A lone tryptophan sits among the strands of this binding site, which mixes greasy side chains with charged loops. The target is a DUF2147 domain-containing protein from Pseudomonadota, and the binder is a nanobody. Every structure and outcome here is computed, not measured.

Target: MACTKTLVIAISAALLAAPPAFAQGAGEPTGVWLTQSGDARVKVSKCGGGICGVIVGLKEPIDQATGKPQVDDKNPDPALKKRPMIGLPLFSGMQPASPNKWSGQIYNADDGSSYASTVSLAGPDTLRVEGCVGALCGGENWTRVGR

Starting nanobody: EVQLVESGGGVVQPGGSLRLSCAASGFPLGLYYLYWYRQAAGIERELIASIGLNGKTDYVKSVKGRFTISRDNSENTMYLQMNSLRAEDTGLYYCAKSTSEFPIPVKEPDEDLLYWGQGTLVTVSS

Predicted complex (target, then binder):
């Protein structure tokens, strides 16, 4: 008096194949960028939750009139006029504004002024740098030349 | 369409004055670095004056104190006021602009990277 029923459990192996994850080939703002004119190489790095940009190379590192390294001689502050162009901060902590876009101030050494600016990745090797002079806004594209 | 058109050249006596104009169309002047160059016969073209984004001006020694570069954004025109003219000021005068909007340059531009007007002739003779 024992009826042994063998229960056959059909195991449905629903293997959910994960869709192939597209690698987000996000470009990074960090690296070394050549200005549109080719006059300068700018190292962009992460700093304080944003990005910083520093001149690390110049097409003409020596002032041909003086025979000495280029300096920040257009700066209105006499204490800053002698600082070298190589190592010069162009922007110091631009903050995230939207995906792939940062905003803050950029320093222009040709006139010694800072301007409201945005920096954005237009592609993995293209950095769009924009600024405003009063109500007029425009910009240029920097090309990646290093990590 | 981008254009730069110089005008105001002519014949003037030594000690006289001329005002050159550079009328721009197709772009706002205020986003660009702007330049005046001159070329005397048999000599390479030379930069003589510049005006930057914030209106800062610069001059070569031979014209400093006699020439004044200026810009009027409402007329989209750059000017060169030329006073106390001398015979050695005779030449073809060109206006030029940077090719990039809001450039982040670090020194004087390569002439090959400028957009040029066609020039206006200034003759200083008695």
């Amino acid at each position: 008096m024992a009826c042994t029923k063998t229960l056959v459990i059909a195991i449905s192996a629903a293997l959910l194949a994960a869709p192939p994850a597209f690698a987000q080939g996000a470009g990074e703002p960090t690296g070394v960028w050549l200005t549109q004119s080719g006059d300068a190489r700018v190292k962009v790095s992460k700093c304080g939750g944003g990005i910083c940009g520093v001149i690390v190379g110049l097409k003409e590192p020596i002032d041909q009139a003086t025979g000495k390294p280029q300096v920040d001689d257009k700066n209105p502050d006499p204490a800053l006029k002698k600082r070298p162009m190589i190592g010069l901060p162009l922007f110091s902590g631009m903050q995230p504004a939207s995906p792939n876009k940062w905003s803050g101030q950029i320093y222009n050494a040709d006139d010694g002024s800072s301007y409201a600016s945005t920096v954005s990745l237009a592609g993995p090797d293209t950095l769009r740098v924009e600024g405003c002079v009063g109500a007029l806004c425009g910009g240029e594209n920097w090309t990646r030349v290093g990590r | 369409e981008v254009q730069l058109v110089e005008s105001g050249g002519g014949v003037v006596q030594p000690g006289g004055s001329l005002r050159l104009s550079c009328a721009a169309s197709g772009f706002p002047l205020g986003l660009y670095y702007l330049y005046w160059y001159r070329q005397a016969a048999g000599i390479e073209r030379e930069l003589i004056a510049s005006i930057g984004l914030n209106g800062k001006t610069d001059y070569v020694k031979s014209v400093k104190g006699r020439f004044t570069i200026s810009r009027d954004n409402s007329e989209n025109t750059m000017y060169l006021q030329m006073n106390s003219l001398r015979a050695e000021d005779t030449g073809l005068y060109y206006c030029a602009k940077s090719t990039s909007e809001f450039p982040i340059p670090v020194k004087e531009p390569d002439e090959d990277l400028l957009y040029w007007g066609q020039g206006t002739l200034v003759t200083v003779s008695s």

Each round edits the running best nanobody. What do Lys56Ser, Ile104Met and Lys107Asp do to the starting design? In CDR2, Lys56 grazes target Lys74 and Asp111. In CDR3, Ile104 rests on target Ile106 and that tryptophan, Trp142, while Lys107 hydrogen-bonds to target Gln70.

Result: The variant ranks far worse, with no reliable pose to show which edit is responsible.

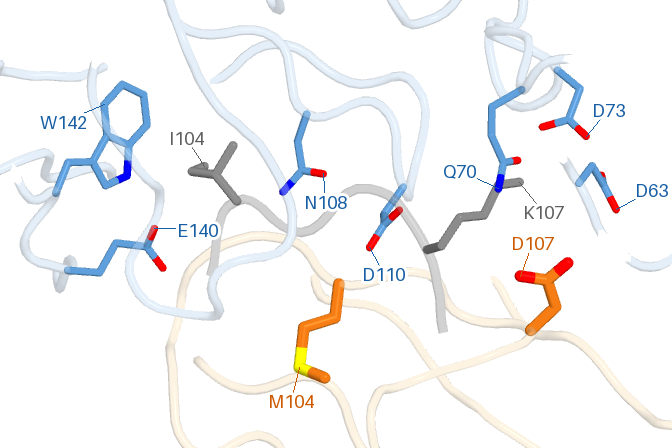
Ile104Met and Lys107Asp overlaid on the earlier pose near target Trp142 and Gln70, with old side chains gray, new ones orange and target residues blue. Throughout, dashed lines are the polar contacts of just the one model drawn; only those that persist from model to model count as bonds in the text.

Does a methyl group matter in Ser100Thr? The serine hydrogen-bonds to target Gln36.

Result: The two designs are about level by the score, so serine stays. Threonine leans on target Gln36 instead of bonding to it, apparently an even trade.

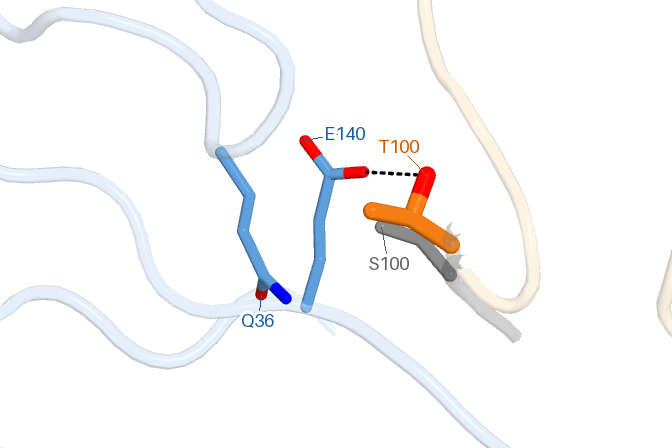
Ser100Thr beside target Gln36 and Glu140.

How about Pro28Gly, Asn54Phe and Asp58Glu? Pro28 touches target Leu136, Asn54 hydrogen-bonds to target Ser113, and Asp58 forms a salt bridge with target Lys74.

Result: This trio comes out behind in the prediction and cannot be placed with confidence. Phenylalanine cannot make asparagine's side-chain hydrogen bond, which may contribute.

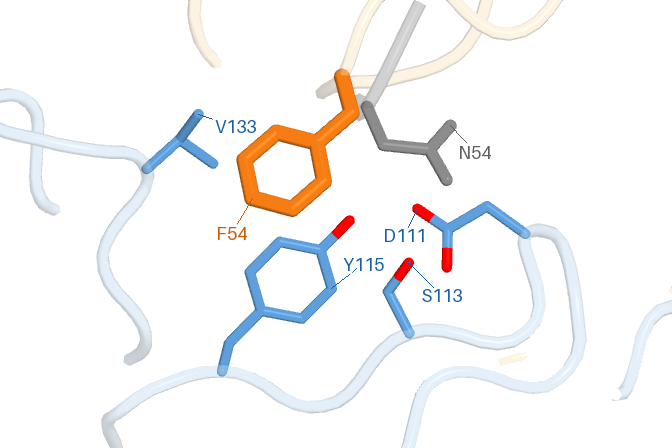
Asn54Phe near target Asp111 and Ser113.

What follows from Leu31Gln, Leu53Asn and Glu101Gln? Leu31 covers target Leu136 and Cys137, Leu53 meets target Val133, and Glu101 lies against target Gly138.

Result: The design is far inferior by the score, and its pose is uncertain. Polar amides may be poor partners for this greasy patch.

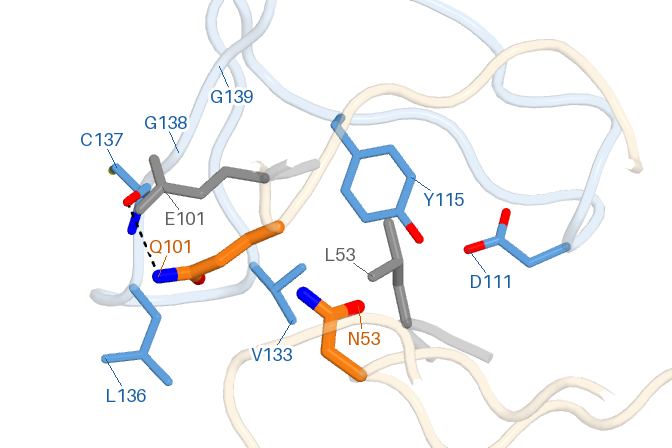
Glu101Gln and Leu53Asn around target Gly138 and Val133.

Where do Ile104Leu and Val106Asn lead? Ile104 contacts target Ile106 and Trp142, while Val106 nestles among target Asp39, Ala40, Leu58 and Met85.

Result: The pair ranks better and enters the running best. Leu104 keeps isoleucine's partners and adds target Asn108. Asn106 exchanges valine's packing for a backbone hydrogen bond to target Asp110. The loop may sit more comfortably, though neither edit can be credited alone.

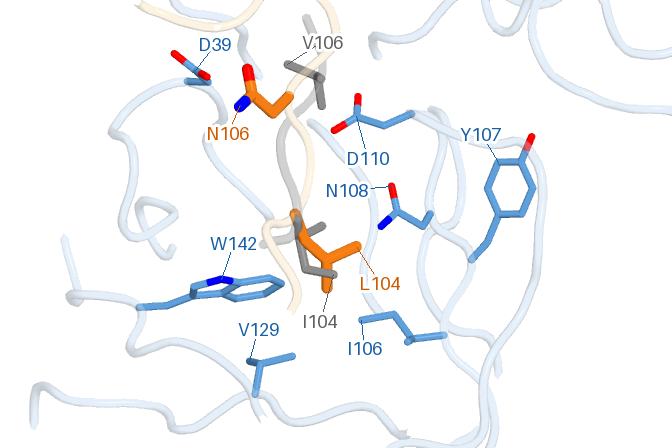
Ile104Leu and Val106Asn with target Asn108, Asp110 and Trp142.

What does Phe102Val do by itself? The ring spans target Ile106, Tyr115, Gly131 and Val133.

Result: Valine comes out far behind in the prediction, without a dependable pose. It is probably too short to cover that surface in this version of the loop.

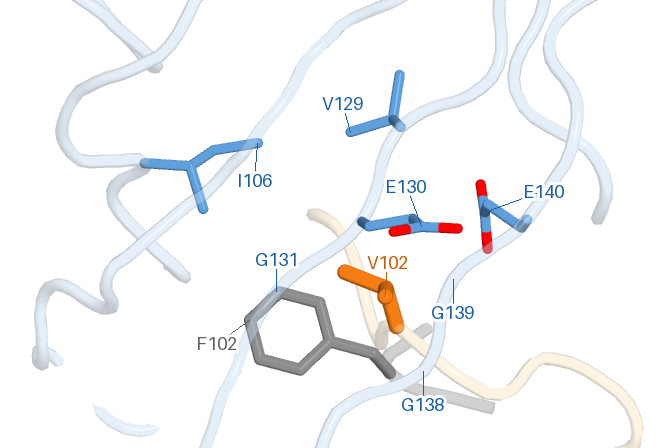
Phe102Val near target Ile106 and Gly131.

How does Ser100Thr fare alongside Pro105Val and Lys107Leu? Ser100 bonds to target Gln36, and Pro105 touches target Thr35 and Ala40. Lys107 now forms a salt bridge with target Asp73 and also contacts target Val71, Met85 and Asp110.

Result: The combination is superior by the score, and all three edits are kept. Thr100 meets target Glu140, Val105 retains target Ala40, and Leu107 settles against target Leu58 and Gln70. Binder Leu104 gains backbone-to-backbone hydrogen bonds with target Ala109 and Asp110. Together, these contacts may outweigh the lost salt bridge.

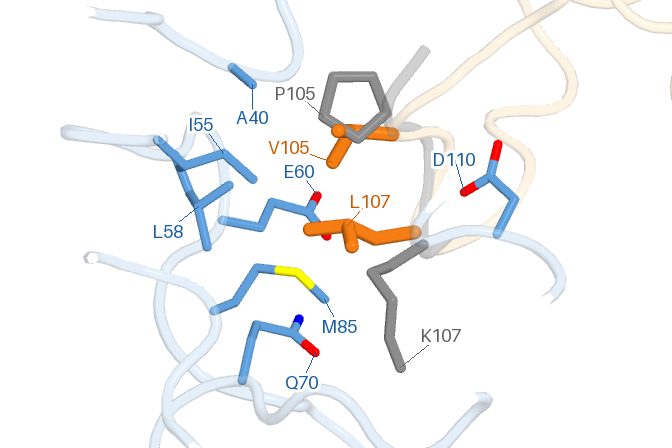
Pro105Val and Lys107Leu among target Ala40, Leu58 and Gln70.

What happens with Lys56Trp and Leu104Lys? Lys56 bonds to the backbone of target Lys74 and Asp111, and Leu104 sits against target Ile106, Asn108 and Trp142.

Result: This design ranks far worse, and no trustworthy pose emerges. Burying a charge beside hydrophobic residues is a plausible cost, as is the new tryptophan's bulk.

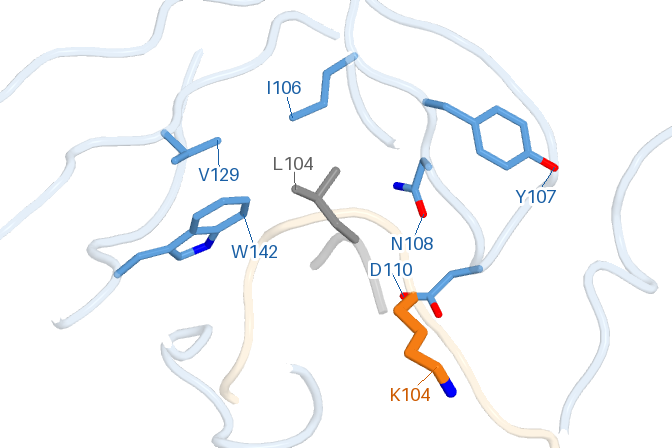
Leu104Lys overlaid on the earlier pose beside target Ile106 and Trp142.

What about Gly52Ala, at a CDR2 position with no consistent target contact?

Result: Alanine comes out ahead in the prediction and is carried forward. It only brushes target Asp111, but binder Leu31, Thr100 and Phe102 gain contacts with target Val133, Ser37 and Ile106, respectively. Since alanine is less flexible than glycine, the benefit may be indirect, through a steadier loop.

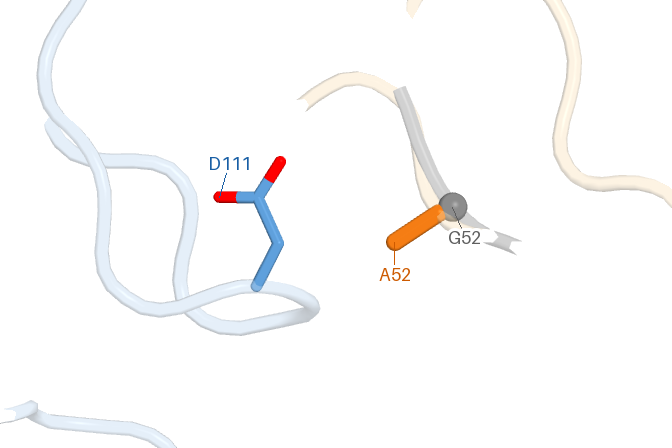
Gly52Ala next to target Asp111.

How do Leu53Tyr, Lys56Gln and Glu108Asn compare? Leu53 rests on target Val133, and Lys56 skims target Lys74. Glu108 bonds to the backbone of target Gln64, near the similarly charged target Asp63.

Result: By the score, the variant is far inferior. Tyr53 hydrogen-bonds to target Asn108, Gln56 touches target Asp111, and the new asparagine bonds to target Glu60. Binder Pro28 loses target Leu136, but the contacts do not explain so large a drop.

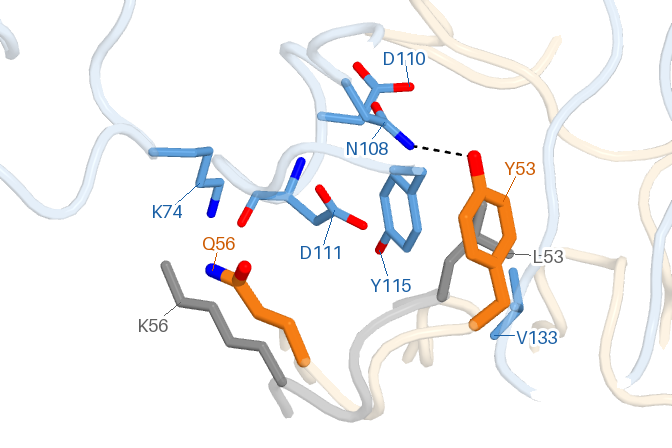
Leu53Tyr and Lys56Gln facing target Asn108, Asp111 and Val133.

Does Lys56Arg, which preserves the charge, change anything? The lysine makes only glancing contact with target Lys74.

Result: It ranks about the same and is not kept. Arginine bonds to the backbone of target Lys74 but approaches target Lys81, where repulsion may cancel the gain.

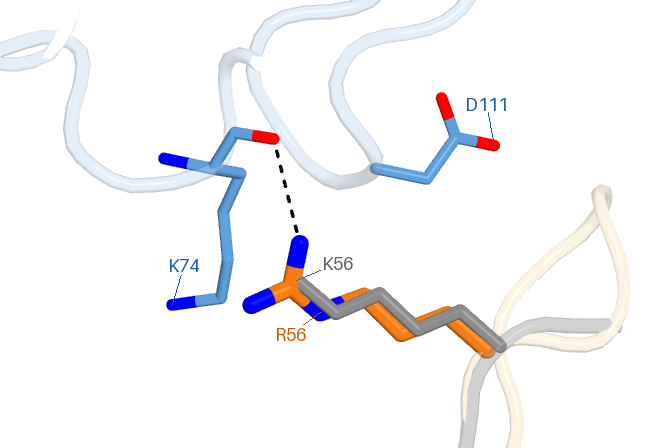
Lys56Arg beside target Lys74 and Asp111.

What if Lys56Arg accompanies Gly30Val and Tyr33Lys in CDR1? Lys56 still skims target Lys74, Gly30 hardly reaches target Val133 and Leu136, and Tyr33 bonds to the backbone of target Asp110 and Asp111.

Result: These edits rank better and join the running best. Val30 presses on target Val133, Lys33 forms a salt bridge with target Asp110, and Arg56 lies against target Lys74 and Asp111. Arginine alone changed little, so the gain probably involves the new CDR1 packing or charge pair.

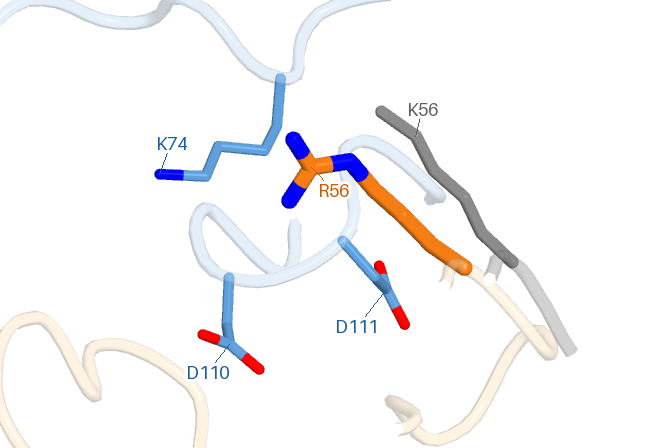
Lys56Arg in the triple variant, with target Lys74 and Asp111.

How does Phe102Val behave with Pro103Ile and Glu108Ile? Phe102 now covers target Tyr115, Gly131, Cys132 and Val133. Pro103's backbone bonds to target Asn108, and Glu108 grazes target Gln64.

Result: The prediction is roughly a tie, and the running best stands. Val102 contacts target Gly131, Gly138 and Gly139, while Ile103 preserves the backbone bond. The ring thus appears replaceable in some settings, perhaps because accompanying or earlier edits compensate.

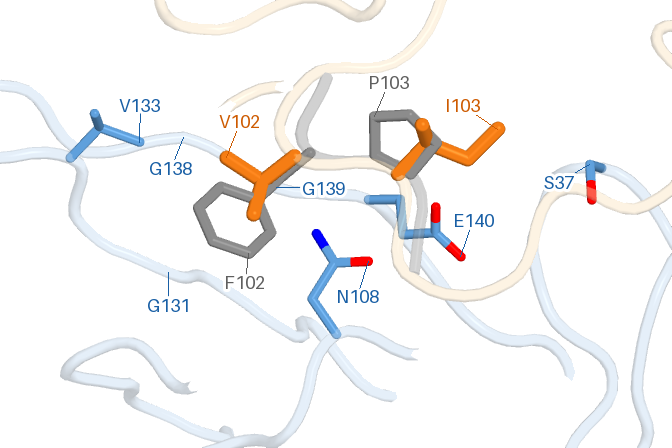
Phe102Val and Pro103Ile near target Asn108, Gly131 and Gly138.

What comes of Pro28Gln? The proline now scarcely reaches target Leu136.

Result: The ranking is essentially unchanged, so proline remains. Glutamine lies against target Leu136, and binder Glu101 gains a salt bridge to target Arg128, but these additions seem to count for little.

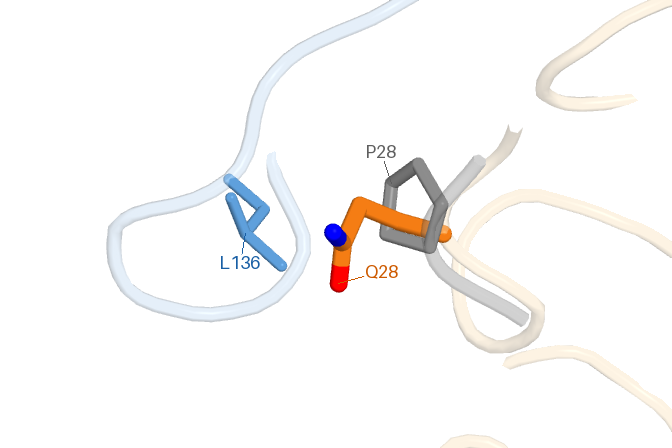
Pro28Gln beside target Leu136.

And what of Phe102Asn, Leu104Met and Glu108Ile? Phe102 covers the patch around target Tyr115 and Val133, Leu104 contacts target Ile106, Asn108 and Trp142, and Glu108 brushes target Gln64.

Result: The variant comes out far behind in the prediction. Met104 retains leucine's contacts and Ile108 touches target Glu60, but Asn102 trades the ring's packing for a hydrogen bond to target Asn108. The binder's own Asp110 also loses its salt bridge to target Lys59. Either loss could contribute.

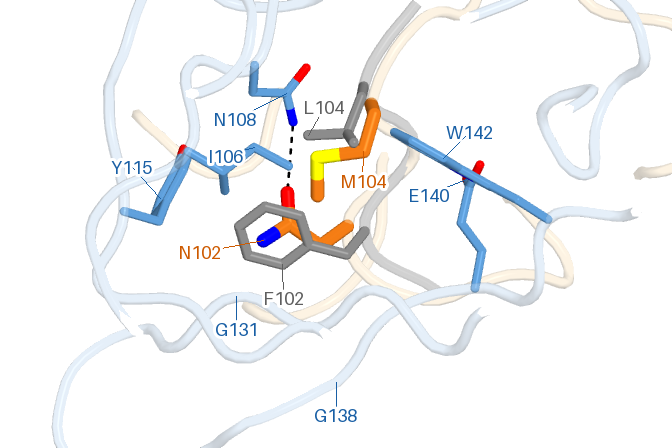
Leu104Met and Phe102Asn among target Asn108, Tyr115 and Trp142.

The overall best comes from round twelve and carries Gly30Val, Tyr33Lys, Gly52Ala, Lys56Arg, Ser100Thr, Ile104Leu, Pro105Val, Val106Asn and Lys107Leu. It ranks far better than the start, with a confidently predicted interface.

Final nanobody: EVQLVESGGGVVQPGGSLRLSCAASGFPLVLYKLYWYRQAAGIERELIASIALNGRTDYVKSVKGRFTISRDNSENTMYLQMNSLRAEDTGLYYCAKSTTEFPLVNLEPDEDLLYWGQGTLVTVSS

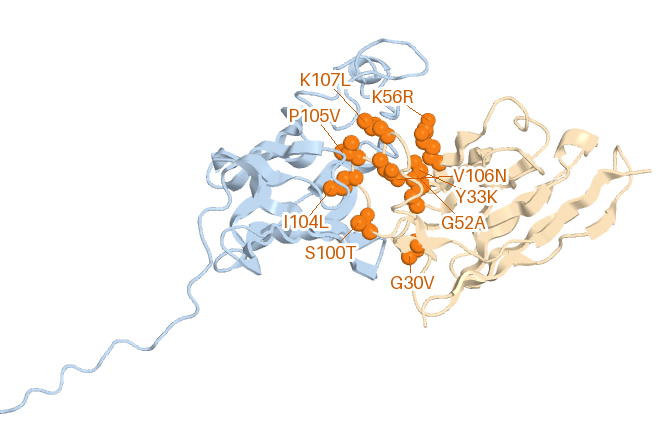
The final complex, with the target pale blue, the binder pale orange and side chains that differ from the start as orange spheres.

For this target, the predictions favor a CDR3 that combines hydrophobic packing with backbone hydrogen bonds. That means phenylalanine at binder position 102 against target Tyr115 and Val133, leucine at 104 against target Ile106 and Trp142, and aliphatic side chains at 105 and 107. Around this core, they favor greasy residues at binder positions 30 and 31, alanine at 52, a positive charge at 33 facing target Asp110, and a negative one at 110 facing target Lys59.

The predictions argue against polar or charged replacements at binder positions 31, 102 and 104, methionine at 104, and asparagine or tyrosine at 53, although each was tried only alongside other edits. Shrinking the ring at 102 without other changes is also disfavored.